# Mutating a minibinder against the regulatory protein RecX

The target was RecX from Fusobacteriaceae, a member of a bacterial protein family that regulates the recombinase RecA.

Target sequence: MKRQKMKILNLKRNKLYLEDNEIIDVSPDIIYEMKLSGKEELSIEEYKRVVYLAALSKSYYLLSRRDHTSKELEKKLRMKFREKEIIKIVISVIEEKGYIDDYSYAKSFIEKSKEGRKKIEYDLRLRGINSEIIREAFEEEGNKEVPKIKRLLHKISGKPYDKKINYLLRKGFDYENIKRALNNEDEE

The site lay mainly on two helical stretches of RecX, where Ile44, Tyr52, Ile86, Ile89 and Val93 offered nonpolar surface among charged residues such as Lys48, Arg49, Glu85, Glu96 and Lys97. The binder, 67 residues long, faced it with helices 1 and 3.

Starting binder sequence: GPREVLLESFERLEREAREEGLEPSYFSPLLEVMEAFRAGKLTVDEAAPLWLKNVFIVAEAAERARQ

Here is the predicted structure of the unmutated complex.
């Protein structure tokens, strides 16, 4: 196996310009640690270490702005970095530290959503959360659909009974929970 | 989970070393890290940079073996 080197075209404004139109955002800490100032090339091992440090830094920046699922973060990193295995390892580091938790994300999403379970499951799958995690998050939440339905009933109080049911079914609510909410006078 | 992802990467690197025909003595640092990681002595955060270091140790050993 022949060792390959990457040519550095420029370093300015915390951007490392490499051959093949690759640009990597590098913090002052990365510039110092990897001794990038004045450097004309990177060995492949130096390049991979720069990618590792930069992907970690990008991950912390993205997460400081909002929560992400594991898949969302991976997709954003793949838009900026070309080392797929390193990206997966960075995600694993972030997950182990607790900065990403798809289960906690799913629980929060379920709690905040005004929609029924079927719609929530669809939306969580679109965000890349696997079916097992979605199932587990709903098992812990229990009968939280009934309170959501009751809050929506205030907005549709003028509708006929059959139209209320159809509206709630289209929102993804379970029929049994719809019946419980309509037949139960508890407003808790 | 995160430990399984990193363990898979370690195992892949070990397979690559063996496919290059290297005797285990040429990549004993890799085997030591893998044993420690499997035993729970290393977190993912601690083991990930060691995995990266061993990518280059194996590559260097394979290059020398070809000469």
């Amino acid at each position: 196996m022949k060792r390959q080197k990457m040519k550095i075209l420029n370093l300015k404004r915390n951007k490392l310009y490499l051959e093949d139109n690759e640009i990597i955002d590098v913090s002052p800490d990365i510039i110092y640690e990897m001794k990038l100032s004045g450097k004309e090339e990177l060995s492949i091992e130096e390049y991979k270490r720069v990618v590792y440090l930069a992907a970690l830094s990008k991950s912390y920046y993205l997460l400081s702005r909002r929560d992400h699922t594991s898949k969302e973060l991976e997709k954003k990193l793949r838009m900026k970095f070309r080392e797929k295995e390193i990206i997966k390892i960075v995600i694993s580091v972030i997950e182990e530290k607790g900065y990403i938790d798809d289960y906690s994300y799913a629980k929060s999403f379920i709690e905040k959503s005004k929609e029924g379970r079927k719609k929530i499951e669809y939306d969580l799958r679109l965000r890349g959360i696997n079916s097992e995690i979605i199932r587990e998050a709903f098992e812990e939440e229990g009968n939280k659909e009934v309170p959501k339905i009751k809050r929506l009933l205030h907005k549709i109080s003028g509708k006929p009974y059959d139209k209320k049911i159809n509206y709630l079914l289209r929102k993804g609510f379970d029929y049994e929970n719809i019946k419980r909410a309509l037949n139960n006078e508890d407003e808790e | 989970g995160p430990r399984e992802v990193l363990l898979e990467s370690f195992e892949r690197l070990e397979r690559e070393a063996r496919e290059e025909g290297l005797e285990p003595s040429y990549f004993s640092p890799l085997l030591e890290v893998m044993e420690a990681f499997r035993a729970g002595k290393l977190t993912v955060d601690e083991a990930a940079p060691l995995w990266l270091k061993n990518v280059f140790i194996v590559a260097e050993a394979a290059e020398r073996a070809r000469q």

All structures and outcomes described here were computed, and none was tested in the laboratory. Each variant was made from, and compared with, the best design up to that point, called the template.

## S9R, V44S, E60T and E63S

In the starting binder, Ser9 hydrogen-bonded to target Glu85, and Val44 lay against target Ser92, Val93 and Glu96. Binder Glu60 formed a salt bridge with target Arg3, which Glu63 only grazed. Mutating all four was predicted to impair binding severely, and no reliable complex emerged. Crowding by arginine or loss of valine's nonpolar surface could have been responsible, but their effects were not separated.

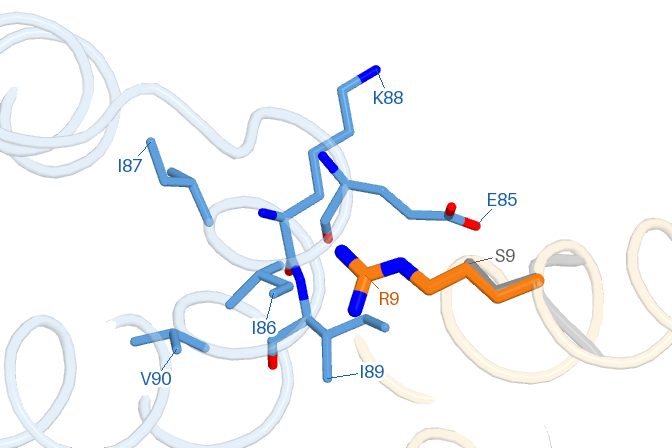
S9R is overlaid on the earlier pose near target Glu85 and Ile89, with the old side chain gray, the new one orange and target residues blue. Dashes in these pictures mark polar contacts in a single prediction; the description keeps to bonds found in a majority of the models.

## W51H

Trp51, on binder helix 3, rested against target Glu85, Ile86 and Ile89. Histidine here greatly impaired predicted binding and left the binder's placement uncertain. Its smaller, more polar ring probably could not cover the isoleucines as the indole had.

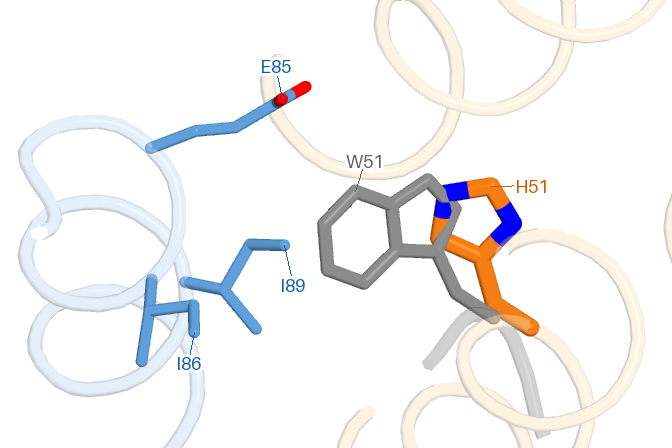
W51H is superimposed on the earlier pose beside target Glu85, Ile86 and Ile89.

## D45E

Binder Asp45, also on helix 3, touched target Val93, made a backbone hydrogen bond with Glu96 and formed a salt bridge with Lys97. Lengthening it to glutamate was predicted to improve binding greatly, and this variant became the template. Glu45 kept the Val93 contact and the salt bridge, though not the hydrogen bond, while binder Val5 gained contact with target Ser92. The extra methylene may have let this template settle more comfortably, but the contacts hardly explained so large a gain.

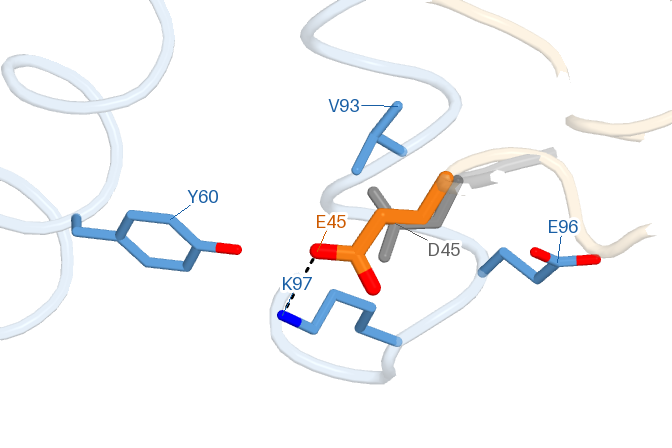
D45E is shown with target Val93, Glu96 and Lys97.

## W51Y

Tyrosine next replaced binder Trp51 over target Glu85, Ile86 and Ile89. Predicted binding was strongly impaired. Tyr51 hydrogen-bonded to Glu85 and still met Ile89, but no longer reached Ile86, which binder Leu52 now touched. Together with the histidine result, this suggested that the position needed a broad nonpolar surface, beyond what a single aromatic ring supplied.

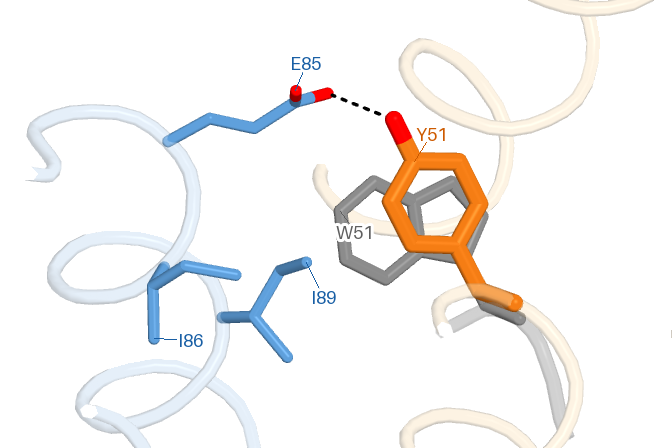
W51Y appears against target Glu85, Ile86 and Ile89.

## P2Y and P49M

Pro2, at the start of binder helix 1, contacted target Ser92, Glu95 and Glu96, whereas Pro49 on helix 3 merely brushed target Tyr52. The double mutation left predicted binding essentially unchanged and was not kept. Tyr2 added a backbone hydrogen bond with Ser92, and Met49 settled against Tyr52, so additional contact did not by itself bring an advantage.

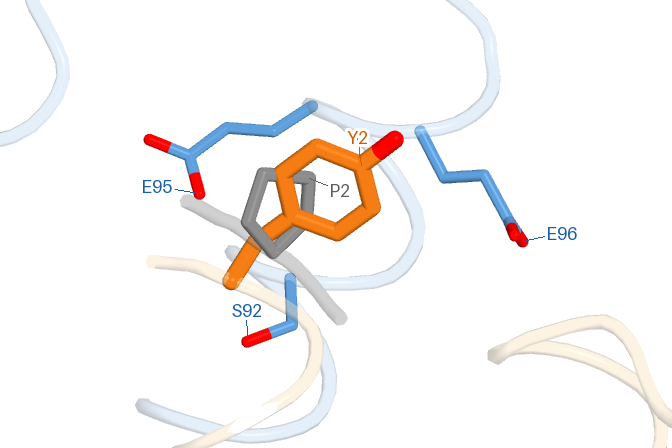
P2Y is drawn with target Ser92, Glu95 and Glu96.

## R3P, E45Q, L52S and F56K

Binder Arg3 and Glu45 formed salt bridges with target Glu96 and Lys97, respectively. Binder Leu52 lay along target Lys48 and Arg49, and Phe56 met the target's own Glu45. These mutations were predicted to impair binding heavily, with no dependable pose. Removing paired charges and nonpolar packing together was probably too costly, although no single mutation could be blamed.

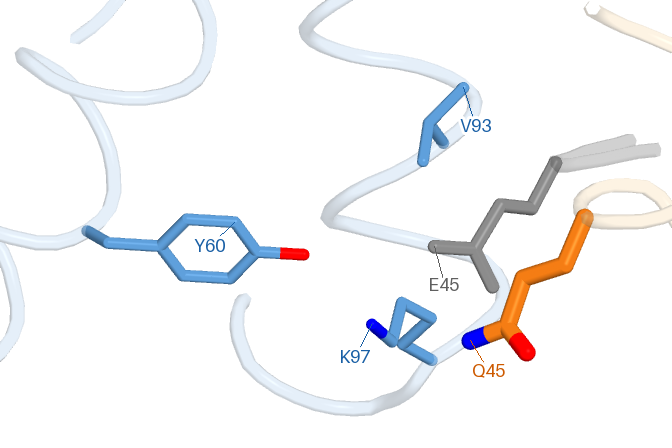
E45Q is laid onto the earlier pose near target Tyr60, Val93 and Lys97.

## P2E, L6M, V55I and F56G

In the template, Pro2 sat by target Ser92, Glu95 and Glu96, Leu6 by target Ile89, and Phe56 by target Glu45; Val55 had no lasting partner. The combination sharply impaired modelled binding. The binder moved, bringing Met6 to target Pro28 and Ile55 to target Tyr60, and its Arg3 lost the salt bridge with target Glu96. Repulsion between Glu2 and the target's glutamates may have contributed to the shift.

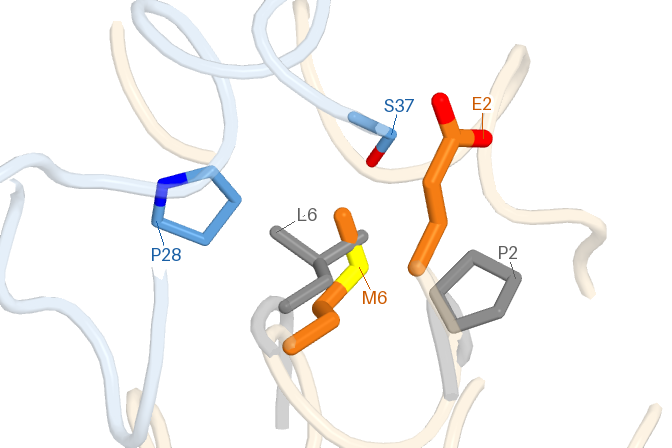
P2E and L6M are shown near target Pro28 and Ser37, with the old binder laid onto the new pose.

## R12E

Arg12, on binder helix 1, formed a salt bridge with target Glu85. Reversing its charge was predicted to impair binding severely. No trustworthy complex was obtained, most likely because an attractive pair had become two carboxylates that repelled each other.

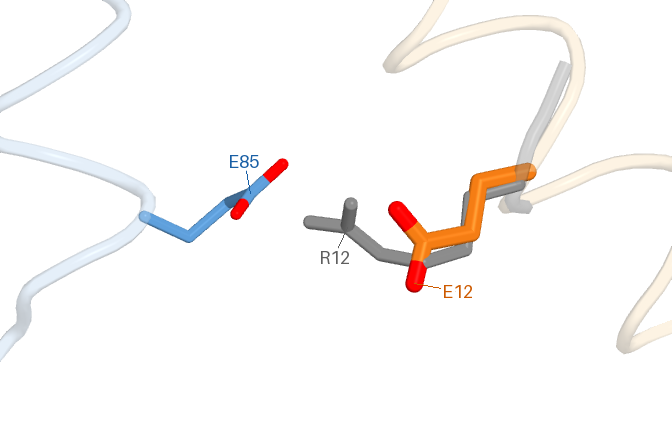
R12E is pictured with target Glu85.

## S9H

Binder Ser9, about a helical turn from Arg12, hydrogen-bonded to the same target Glu85. Substituting histidine impaired predicted binding. His9 preserved the bond and pressed against target Glu85 and Ile89, but binder Trp51 lost target Ile86, and binder Val5 lost target Ser92. The larger side chain may have wedged the surfaces apart.

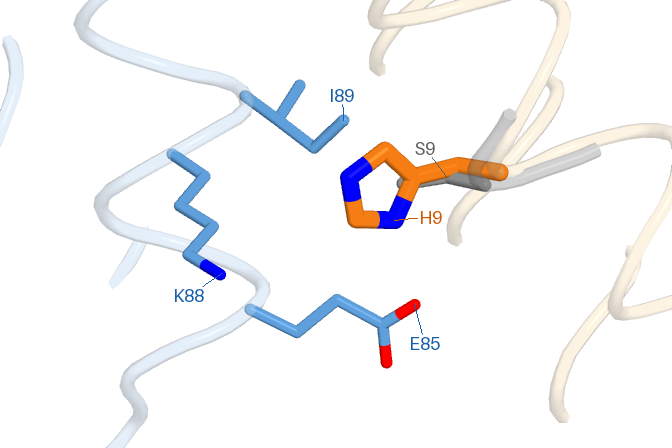
S9H appears beside target Glu85, Lys88 and Ile89.

## F56W

Phe56, on binder helix 3, leaned on target Glu45. Enlarging it to tryptophan made no appreciable difference to predicted binding, and the template was retained. Trp56 touched the same residue, suggesting that extra ring area had little to cover there.

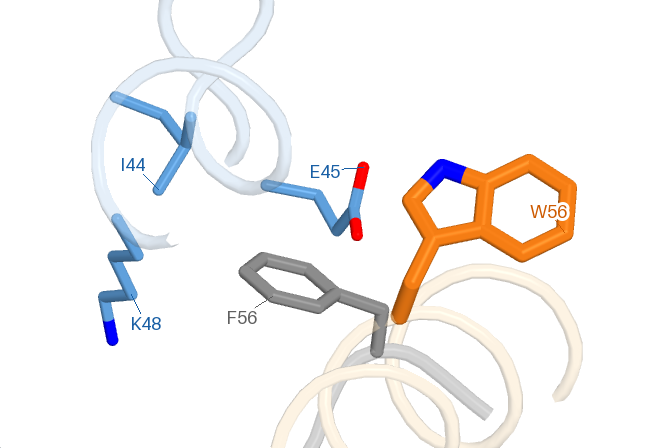
F56W is shown with target Ile44, Glu45 and Lys48.

## E45I and R66S

Binder Glu45 contacted target Val93 and paired with Lys97, while Arg66, near the binder's end, grazed target Met1. Together the mutations were predicted to impair binding. Ile45 lay against target Glu96 and Lys97 without a charge to offer, and Ser66 hydrogen-bonded to target Arg3. The binder's own Arg3 also parted from target Glu96. Lost salt bridges may have mattered in this template, but an effect of R66S could not be excluded.

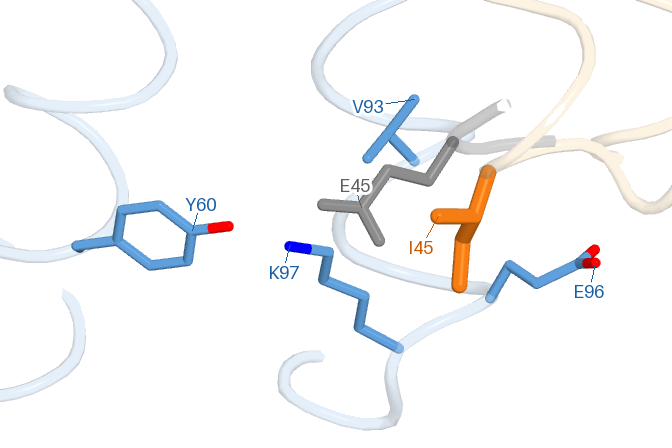
E45I is drawn among target Tyr60, Val93, Glu96 and Lys97.

## V44K, E45W, F56N and E63S

Along helix 3, binder Val44 and Glu45 together covered target Ser92, Val93, Glu96 and Lys97. Binder Phe56 met target Glu45, and Glu63 lightly touched target Arg3. Predicted binding was greatly impaired by this set, and no well-defined pose remained. Plausibly, lysine and tryptophan were too bulky for the close approach around Val93, though neither was tested alone.

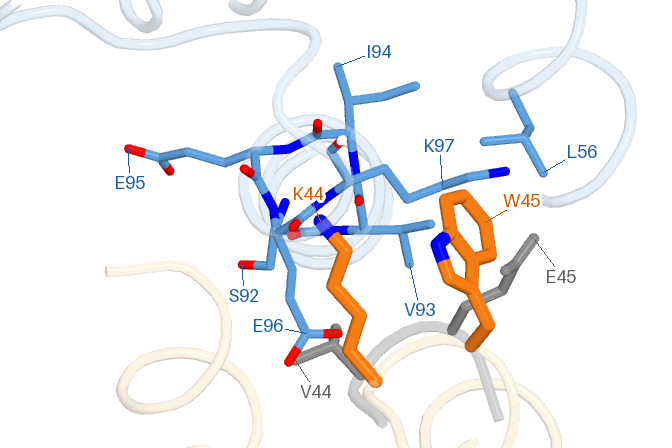
E45W and V44K are overlaid on the earlier pose near target Ser92, Val93, Glu96 and Lys97.

## P2E

This variant changed only binder Pro2, which adjoined target Ser92, Glu95 and Glu96. Glutamate was predicted to impair binding drastically, and the binder could not be placed reliably. A negative charge beside acidic target residues was the likely cause. This mutation could therefore have accounted for the poor result of the earlier combination containing it.

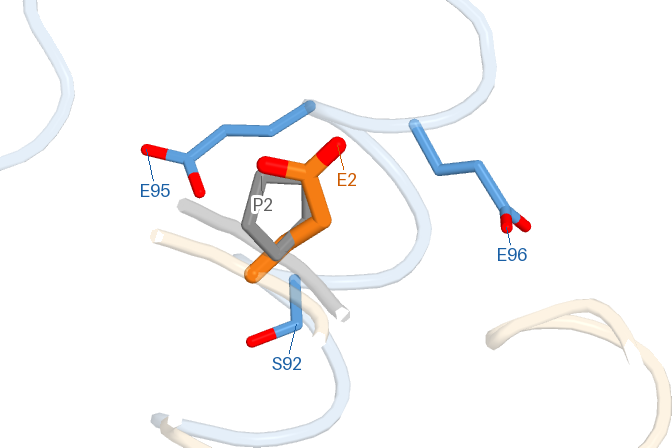
P2E is pictured beside target Ser92, Glu95 and Glu96.

## P2Y and P49E

Binder Pro2, against target Ser92, Glu95 and Glu96, again became tyrosine, while Pro49, at the fringe of target Tyr52, became glutamate. The pair was predicted to improve binding and joined D45E in the template. Tyr2 made the same contacts as before, and Glu49 formed a salt bridge with target Arg49. Because P2Y had been neutral alongside P49M, the difference pointed to Glu49, probably through this charge pairing.

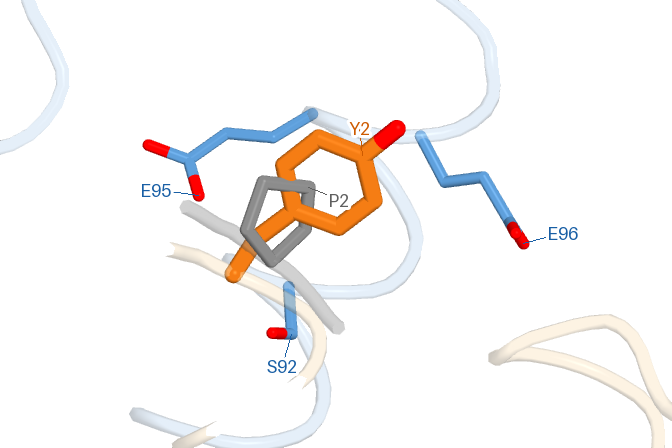
P2Y appears with target Ser92, Glu95 and Glu96.

## E20D, L52E, A59L and A62T

Binder Glu20 hydrogen-bonded to the backbone of target Met1, which Ala62 skimmed. Binder Leu52 rested on target Lys48 and Tyr52, and Ala59 on target Glu45. The mutations strongly impaired computed binding, leaving no credible pose. Putting a carboxylate into the nonpolar contact made by Leu52 was one reasonable explanation, although the other changes may have contributed.

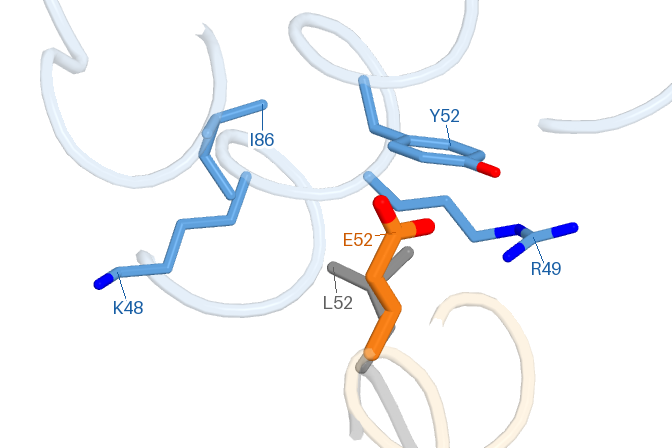
L52E is superimposed on the earlier pose among target Lys48, Arg49, Tyr52 and Ile86.

## L6M, S9A, Y26D and F56G

Binder Leu6 touched target Ile89, Ser9 hydrogen-bonded to target Glu85, and Phe56 met target Glu45; Tyr26, on helix 2, had no persistent target contact. Predicted binding improved, and all four mutations entered the template.

Met6 stayed on Ile89, Ala9 fitted against Glu85 and Ile89, and Asp26 still lacked a partner. Gly56 gave up most of its contact, while binder Val55 reached target Ile44 and Lys48. Smaller side chains at positions 9 and 56 may have allowed a closer fit, but the gain could be assigned only to the group.

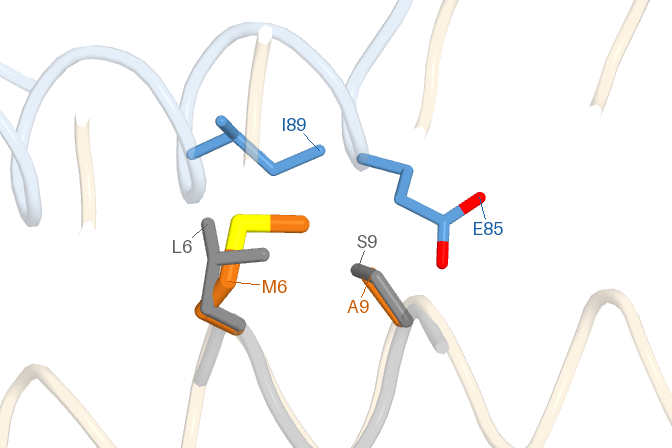
S9A and L6M are shown against target Glu85 and Ile89.

## E45I and E63R

Binder Glu45 now touched target Val93, made a backbone hydrogen bond with Glu96 and paired with Lys97, while binder Glu63 grazed target Gln4. Predicted binding was about the same after mutation, so the template stood. Ile45 kept the backbone bond and lay against Lys97, and binder Trp51 gained target Lys48. The salt bridges from binder positions 3 and 45 disappeared, suggesting that they were dispensable or compensated for in this background.

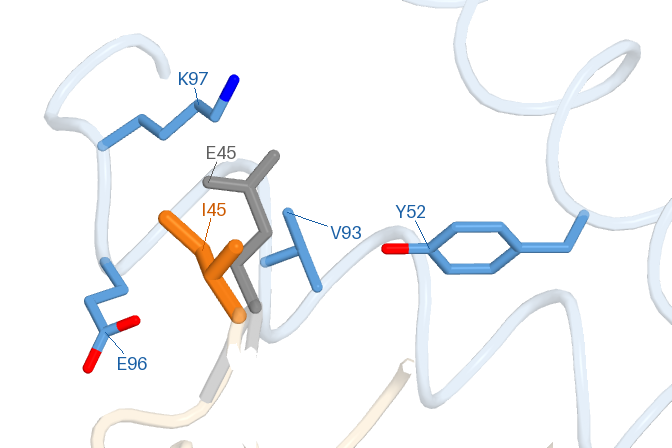
E45I is drawn with target Tyr52, Val93, Glu96 and Lys97.

## Y2G and E45D

Binder Tyr2 covered target Ser92, Glu95 and Glu96, and binder Glu45 paired with target Lys97. Shortening both neither improved nor impaired predicted binding appreciably, and the mutations were not carried forward. Gly2 made only faint contact, Asp45 maintained the salt bridge, and binder Arg3 lost its pairing with target Glu96. The contacts did not explain why returning to aspartate was tolerated; the earlier advantage of glutamate may have depended on the surrounding sequence.

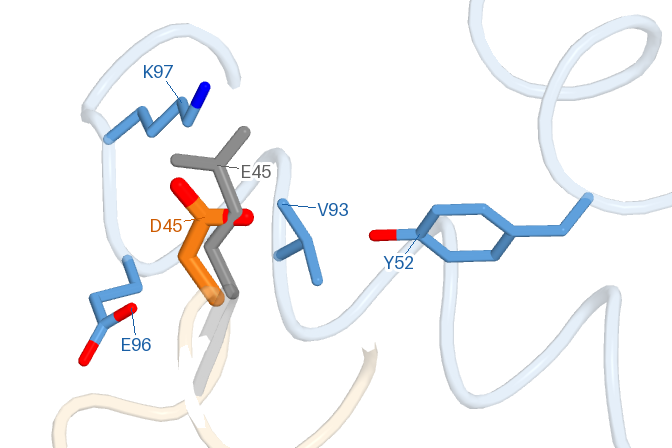
E45D appears among target Tyr52, Val93, Glu96 and Lys97.

## P2Y, L6M, S9A, Y26D, D45E, P49E and F56G together

The best design overall was the template produced by adding L6M, S9A, Y26D and F56G to D45E, P2Y and P49E. Its interface was modelled with confidence, and its predicted binding was greatly improved over the start.

Final binder sequence: GYREVMLEAFERLEREAREEGLEPSDFSPLLEVMEAFRAGKLTVEEAAELWLKNVGIVAEAAERARQ

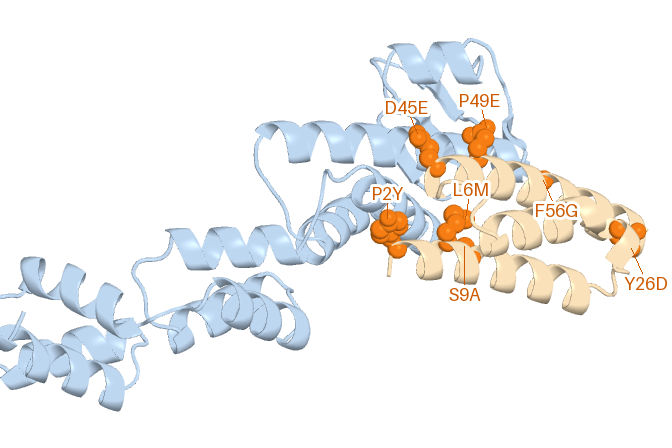
The whole final complex shows the target in pale blue, the binder in pale orange and side chains that differ from the start as orange spheres.

## What the predictions favored against RecX

The predictions favored a nonpolar center built around binder Trp51 on target Ile86 and Ile89. In the best design it was flanked by binder Met6 on target Ile89, Val44 on Val93, Ala48 and Leu52 on Tyr52, and Val55 on Ile44. Complementary charges lined the edge, with binder Arg12 facing target Glu85 and binder Glu49 facing target Arg49. Binder Glu45 and Arg3 paired with target Lys97 and Glu96, although their value appeared to depend on the background. A small side chain suited binder position 9, and position 56 did not require a ring.

The changes to avoid in the binder, according to these predictions, were acidic residues at positions 2 and 12, smaller rings at 51 and added bulk at 9. Polar or charged replacements for Val44 and Leu52 were also disfavored, though that evidence came only from variants carrying several mutations.